How can a helical binder hold on to a surface made mostly of β-strands and loops? This site on a SWIM-type domain-containing protein from Morganellaceae mixes greasy side chains with polar groups and exposed backbone, so a partner has to cover the former without stranding the latter. All structures and binding changes described here are computed, not measured.

The target sequence is: MTFKLQALSSNKQDVYDVEVFEISGQVGVSCNCPANTFCKHIGALFTGKTGVIFPAELNNENDINSSVNLLQSSGLTKKYESLMTELDELKVEYKENTAAIKNELNNLCVPTI

The 80-residue starting minibinder is: GLIEDVEELIRLFETAGNNKQKRQFVINGSRILIRESTEWIRMLRRGEIEPSGRYSRRENIRIARRYIRILRRMLRELLA

Modelled complex:
Amino acid sequence: MTFKLQALSSNKQDVYDVEVFEISGQVGVSCNCPANTFCKHIGALFTGKTGVIFPAELNNENDINSSVNLLQSSGLTKKYESLMTELDELKVEYKENTAAIKNELNNLCVPTI
Amino acid sequence: GLIEDVEELIRLFETAGNNKQKRQFVINGSRILIRESTEWIRMLRRGEIEPSGRYSRRENIRIARRYIRILRRMLRELLA
């Protein structure tokens, strides 16, 4: 089964095709936007915050809801949440490591004795 | 069912173009459906599953073998 949705670009000048499909117990999602990877349009389905990106004048509301529900029931939404948590932890670690290195560089300028 | 799943995967292949997400889904799906079709043939031959509806056991095996050929062809095209 396949749900076909239409997503707006940020400037509302472009419309992209977003598809959510289930075949043989496998669930997938695609977007034909220029990002050519996981994009904010796909991300909106995982967060359920679809109103701006998937406007009612371009979409069947039941198809939007079915797509979000399929991603949730398949376990993909939980994997998305885990990956976003992991990404946030890496951002914090990067910030901390960068700060530590900058502090060591500053120590070169200030004798400790 | 299996027939509907194979036909839907073929449709997805035909519309995938160079979309990386669709192409990878079809690769994965083809491998799964080849495995499932092969097991379906084995079960039909062993009498573990009764053919239902209008198709005979032999007709169902012929359909599944055709689907395996199509799925392998799609894999070769996507992995080339």

The binder meets the site with its first two helices and the loop between them. Each variant carries replacements in the parent, the best binder so far, and is compared with it.

What does Gln21Asn do, early in the second helix? It is predicted to be tolerated, with no real gain, and the parent stays. Glutamine lies against the target's Ser30 and hydrogen-bonds to the backbone of its Cys31 and Thr37. The shorter asparagine keeps only the Ser30 contact, which suggests that those bonds contribute little overall.

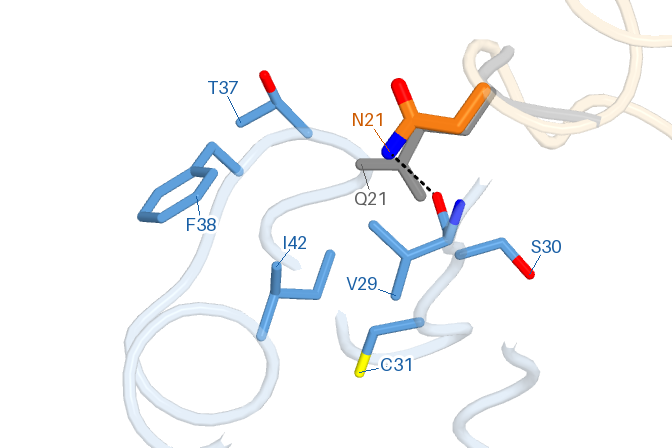
Gln21Asn near the target's Ser30, Cys31 and Thr37, with the old side chain gray, the new one orange and target residues blue. In every panel, a dashed line is a polar contact in that particular model; a bond that most other predictions lack is treated as absent in the text.

How does Leu12Ile fare in the first helix? It scores above the parent and is carried forward. Both side chains rest on the target's Phe21, so the contacts do not explain the gain. Isoleucine branches closer to the backbone and may fit the ring better.

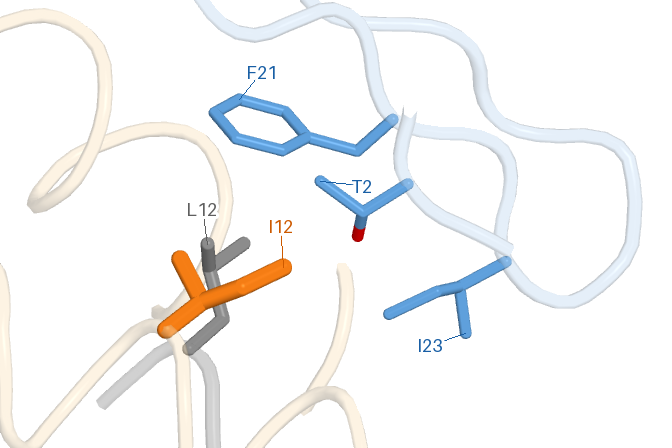
Leu12Ile beside the target's Thr2, Phe21 and Ile23.

What happens with Gln21Arg? The modelled interface deteriorates sharply, and the variant is dropped. Glutamine's contact with the target's Ser30 and its bond to the Cys31 backbone vanish, while arginine only grazes the target's Val29. Since asparagine gives up that bond harmlessly, the likelier trouble is fitting a long, charged side chain here.

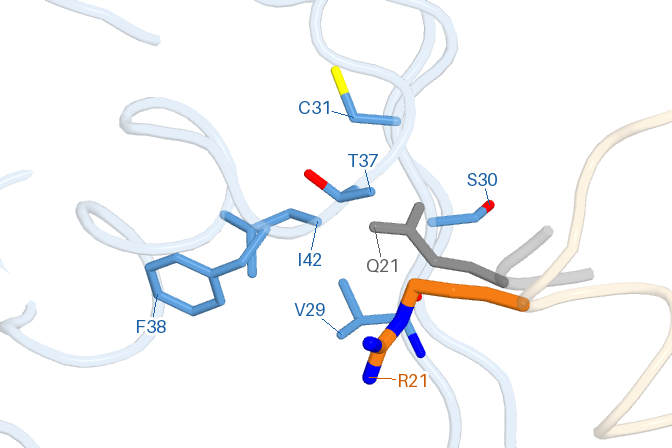
Gln21Arg near the target's Val29, Ser30 and Cys31.

Does Thr38Arg, farther along the second helix, matter? It scores about level with the parent and is not kept. Neither residue has a lasting contact with the target. Elsewhere, the binder's Arg11 loses both its hydrogen bond to the target's Thr2 and an unfavorable approach to the target's Lys4, changes that may cancel.

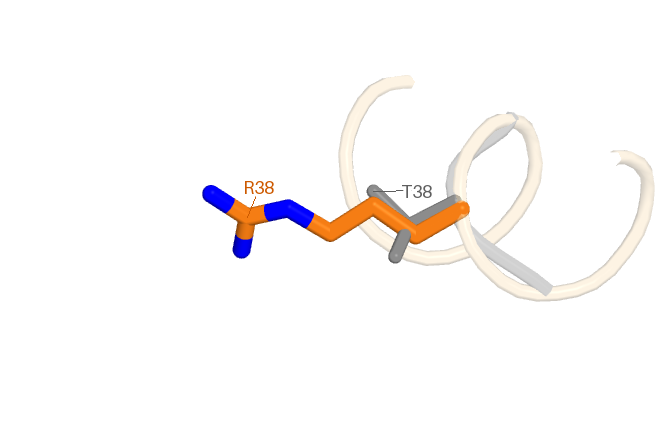
Thr38Arg, with no target residue close enough to be drawn.

What comes of combining Asp5Asn, Gln21Asn and Gly29Thr? The set is predicted to be advantageous, and all three enter the parent. Asn5, in the first helix, keeps aspartate's contact with the target's Ile23 and adds a hydrogen bond to its Ser24. Asn21 stays against the target's Ser30 but gives up the Cys31 bond. In the second helix, Thr29 reaches the target's Ile23 and Gln26, where glycine has no steady partner. The backbone of the binder's Asn18 and Lys20 also gains bonds to the target's Asn36. Gln21Asn alone is neutral in the starting design, which points toward the other two replacements, but neither is isolated.

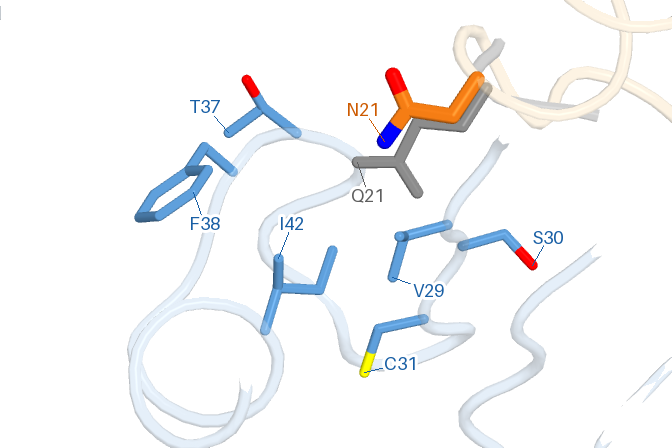
Gln21Asn, one replacement of the set, near the target's Val29, Ser30 and Cys31.

What about Asn19Ala in the loop, together with Lys22Ile and Phe25Tyr in the second helix? This variant scores below the parent and is discarded. Alanine loses asparagine's hydrogen bond to the target's Cys31 backbone and merely brushes its Asn36. Isoleucine keeps lysine's contact with the target's Phe21, but neither the Ser30 contact nor the salt bridge to the target's Glu19. Tyrosine retains most of phenylalanine's footprint, trading close contact with the target's Ile23 for hydrogen bonds to the backbone there and at Gln26. The binder's Glu8 also leaves the target's Met1, so the cost cannot be pinned on one change.

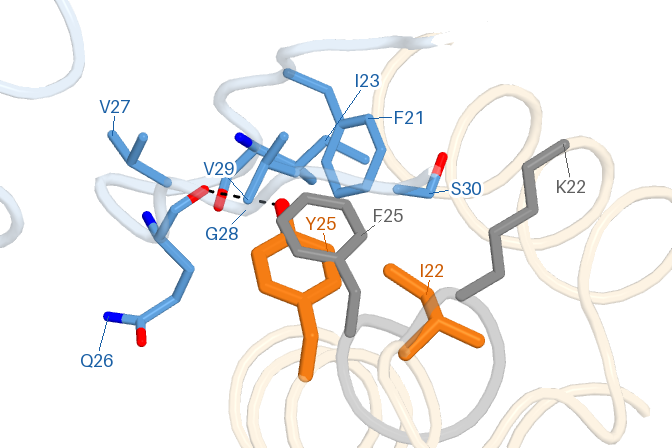
Phe25Tyr and Lys22Ile against the target's Phe21, Ile23, Gln26 and Ser30.

What does Lys22Ser do by itself? It is expected to hurt binding and is not adopted. Lysine lays its carbon chain along the target's Phe21 and Ser30 and pairs its charge with the target's Glu19. Serine is too short for either job and only skims the target's Val29 and Ser30. The binder's Arg11 takes up a salt bridge to Glu19, apparently without making good the loss.

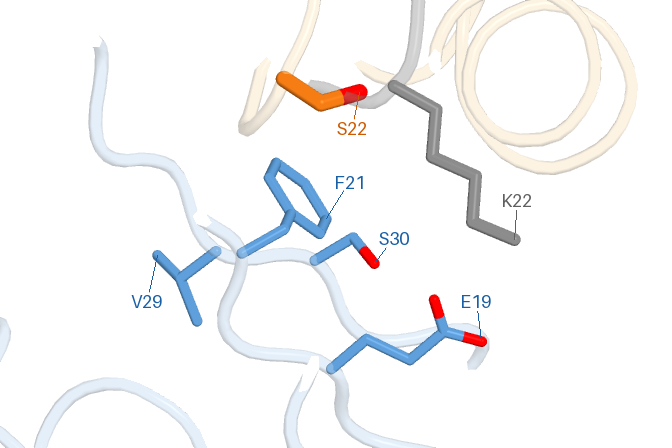
Lys22Ser near the target's Glu19, Phe21, Val29 and Ser30.

And Lys22Arg? Predicted binding is essentially unchanged, so lysine stays. Arginine preserves the salt bridge to the target's Glu19 and the contacts with its Phe21 and Ser30. It adds a hydrogen bond to Ser30, while the binder's Asn18 loses its backbone bond to the target's Asn36. Either long, positive side chain seems to serve.

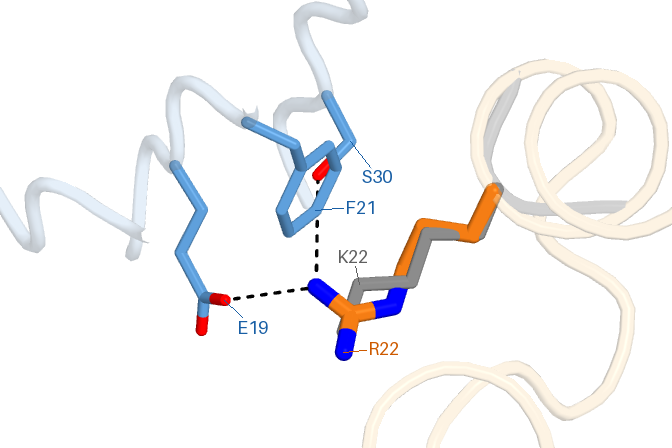
Lys22Arg beside the target's Glu19, Phe21 and Ser30.

How does the first helix respond to Glu8Gly? The replacement is predicted to be damaging and is left behind. Glutamate lies against the target's Met1 and Ile23 and hydrogen-bonds to the backbone of Met1 and Thr2, as well as to the Thr2 side chain. Glycine retains only a faint touch on Ile23. Losing this hold on the target's N-terminus probably explains the result, though glycine also tends to destabilize helices.

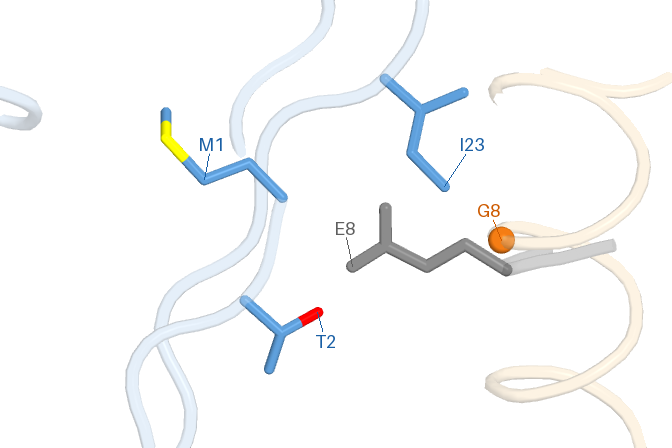
Glu8Gly beside the target's Met1, Thr2 and Ile23.

What follows from Leu9Trp, one position along? It scores far below the parent, which keeps leucine. Both residues meet the target's Ile23, but with tryptophan present the binder's Glu8 loses its contact with the target's Met1 and its bonds to the Met1 and Thr2 backbone. The binder's Arg11 gains bonds to the target's Thr2 and Glu19 while nearing the like-charged Lys4. The bulky ring plausibly pushes the helix out of position.

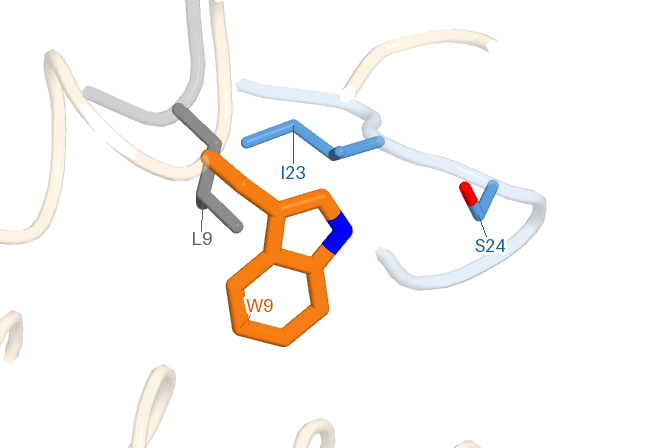
Leu9Trp next to the target's Ile23 and Ser24.

What is the effect of the charge reversal Glu36Arg in the second helix? It is predicted to diminish binding and is set aside. Arginine hydrogen-bonds to the target's Ser24, as glutamate does, and also leans against it. However, the binder's Asn5 loses its own bond to that serine, so the larger side chain may be disturbing a shared partner.

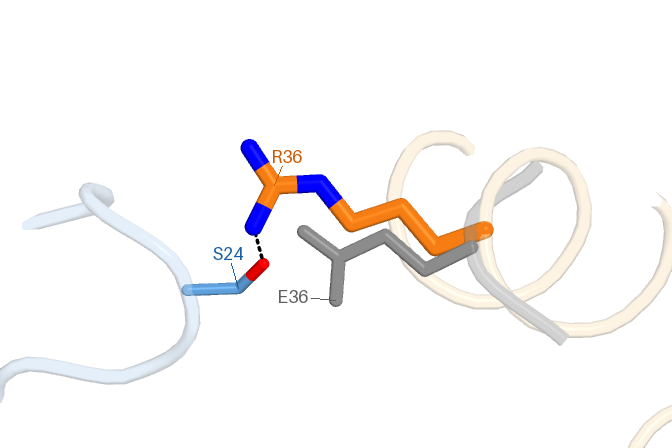
Glu36Arg beside the target's Ser24.

How does Ile32Met fare, one helical turn back? The modelled interface deteriorates, and the parent stands. Methionine keeps isoleucine's contact with the target's Gln26 and extends to its Ser24. Meanwhile, the binder's Asn5 loses its bond to Ser24 and the binder's Thr29 loses touch with Gln26. The extra reach seems to come at the neighbors' expense.

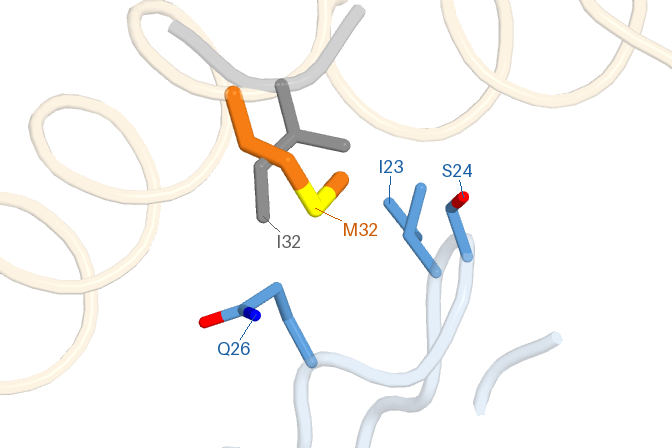
Ile32Met near the target's Ile23, Ser24 and Gln26.

And Ile32Val at the same position? This is predicted to boost binding, and the variant becomes the parent. Valine meets the target's Gln26 just as isoleucine does, so the contacts offer no direct explanation. Taken with the methionine result, it suggests a tight space that suits a compact side chain.

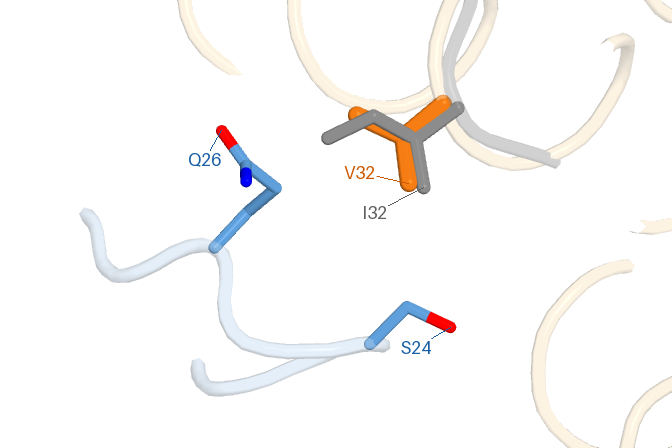
Ile32Val near the target's Ser24 and Gln26.

What do Glu8Asp, Thr29Leu and Val32Met do together? They are expected to hurt, and none is retained. Aspartate keeps its charge and the contact with the target's Ile23, but no longer reaches the target's Met1 or Thr2. Leucine meets the target's Ile23 and Gln26 as threonine does, and methionine, like valine, meets Gln26. The binder's Glu36 and Asn21 lose their bonds to the target's Ser24 and Val29 backbone, respectively. The result agrees with the earlier variants at positions 8 and 32 and says little about leucine alone.

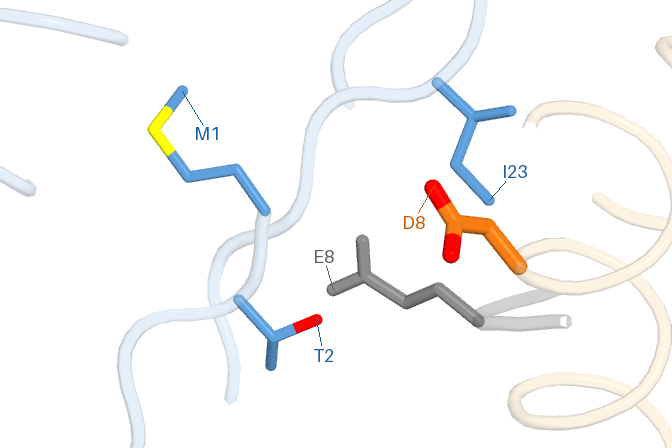
Glu8Asp, one replacement of the set, beside the target's Met1, Thr2 and Ile23.

What about Asn19Leu, Phe25Met and Thr29Tyr in one variant? It scores far below the parent and is dropped. The binder cannot be placed reliably on the target, so its new contacts are unknown. In the parent, Asn19 bonds to the target's Cys31 backbone, Phe25 covers the target's Phe21, Ile23 and Gln26 through Gly28, and Thr29 sits against Ile23 and Gln26. Removing a polar anchor, losing the central ring or adding bulk beside it could each contribute.

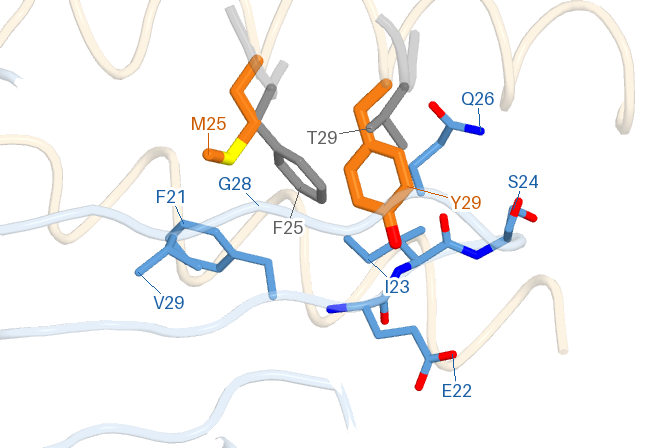
Phe25Met and Thr29Tyr near the target's Phe21, Ile23 and Gln26, with the variant laid onto the parent's pose.

What does Asn19Asp do in the loop? It is predicted to diminish binding, so asparagine remains. Aspartate loses the hydrogen bond to the target's Cys31 backbone and makes only glancing contact with its Ser30 and Cys31. The backbone bonds from the binder's Asn18 and Lys20 to the target's Asn36 go too. Aspartate has nearly the same shape but is charged and cannot donate a side-chain hydrogen bond, which may unseat the loop.

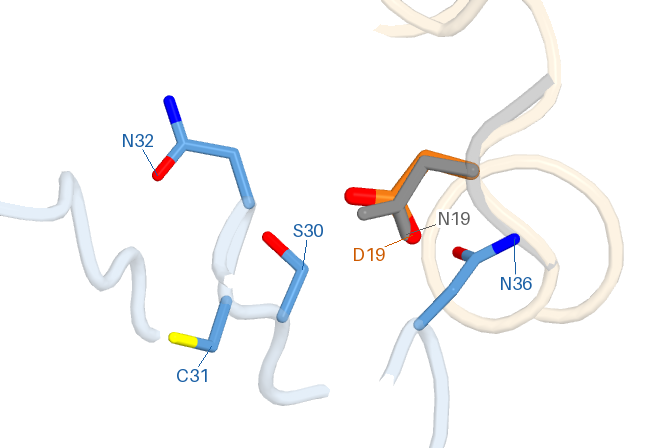
Asn19Asp near the target's Ser30, Cys31, Asn32 and Asn36.

How does Lys22Phe compare? It is predicted to be severely damaging and is not kept. The ring still touches the target's Phe21 and Ser30 but cannot pair with its Glu19. Hydrogen bonds also disappear from the binder's Glu8, Asn18 and Asn19 to the target's Thr2 backbone, Asn36 and Cys31, respectively. Serine lacks the charge too and costs less, so the rigid ring probably adds a problem of fit.

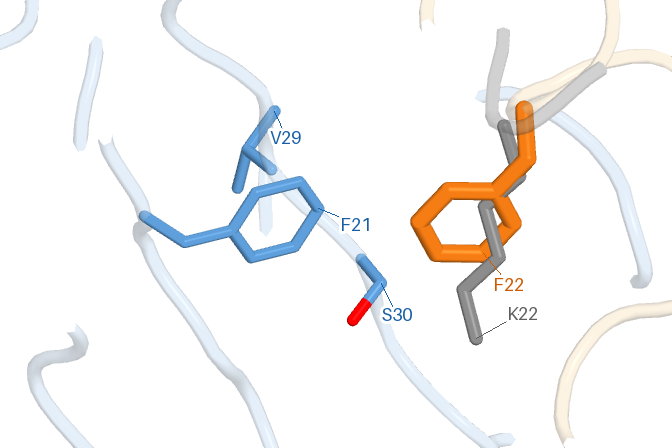
Lys22Phe near the target's Phe21, Val29 and Ser30, with the parent laid onto the variant's pose.

The best design carries Asp5Asn, Leu12Ile, Gln21Asn, Gly29Thr and Ile32Val. It scores far above the starting binder, and its interface is predicted with confidence.

Its sequence is: GLIENVEELIRIFETAGNNKNKRQFVINTSRVLIRESTEWIRMLRRGEIEPSGRYSRRENIRIARRYIRILRRMLRELLA

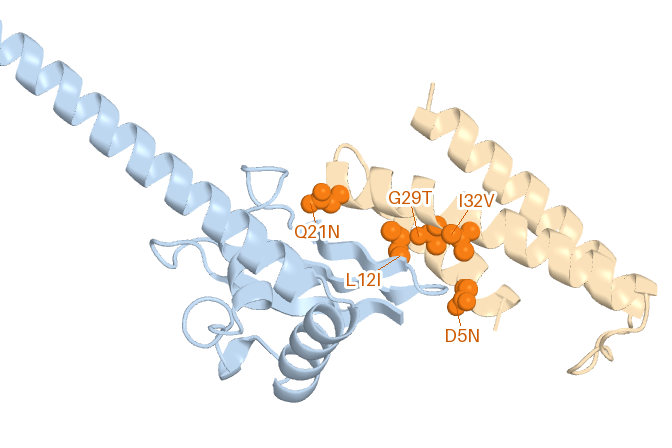
The final complex, with the target pale blue, the binder pale orange and the side chains that differ from the start as orange spheres.

The predictions favor a closely fitted nonpolar center over the target's Phe21, Ile23 and Gln26. The binder supplies it with leucine at 9, isoleucine at 12, compact valine at 32, and Phe25 and Thr29, although those last two are never varied alone. Around that center, the favored anchors are polar and have the right reach: glutamate at 8 for the target's Met1 and Thr2, asparagine at 19 for its Cys31 backbone, and lysine or arginine at 22 for its Glu19. A neutral amide suits binder position 21, while the binder's Asn5 and Glu36 share the target's Ser24.

The predictions argue against shortening the binder's side chains at 8 or 22, placing a negative charge at 19, putting large rings at 9 or 22, and using arginine at 21 or 36 or methionine at 32. On this surface, they favor side chains that fit while leaving their neighbors' hydrogen bonds intact.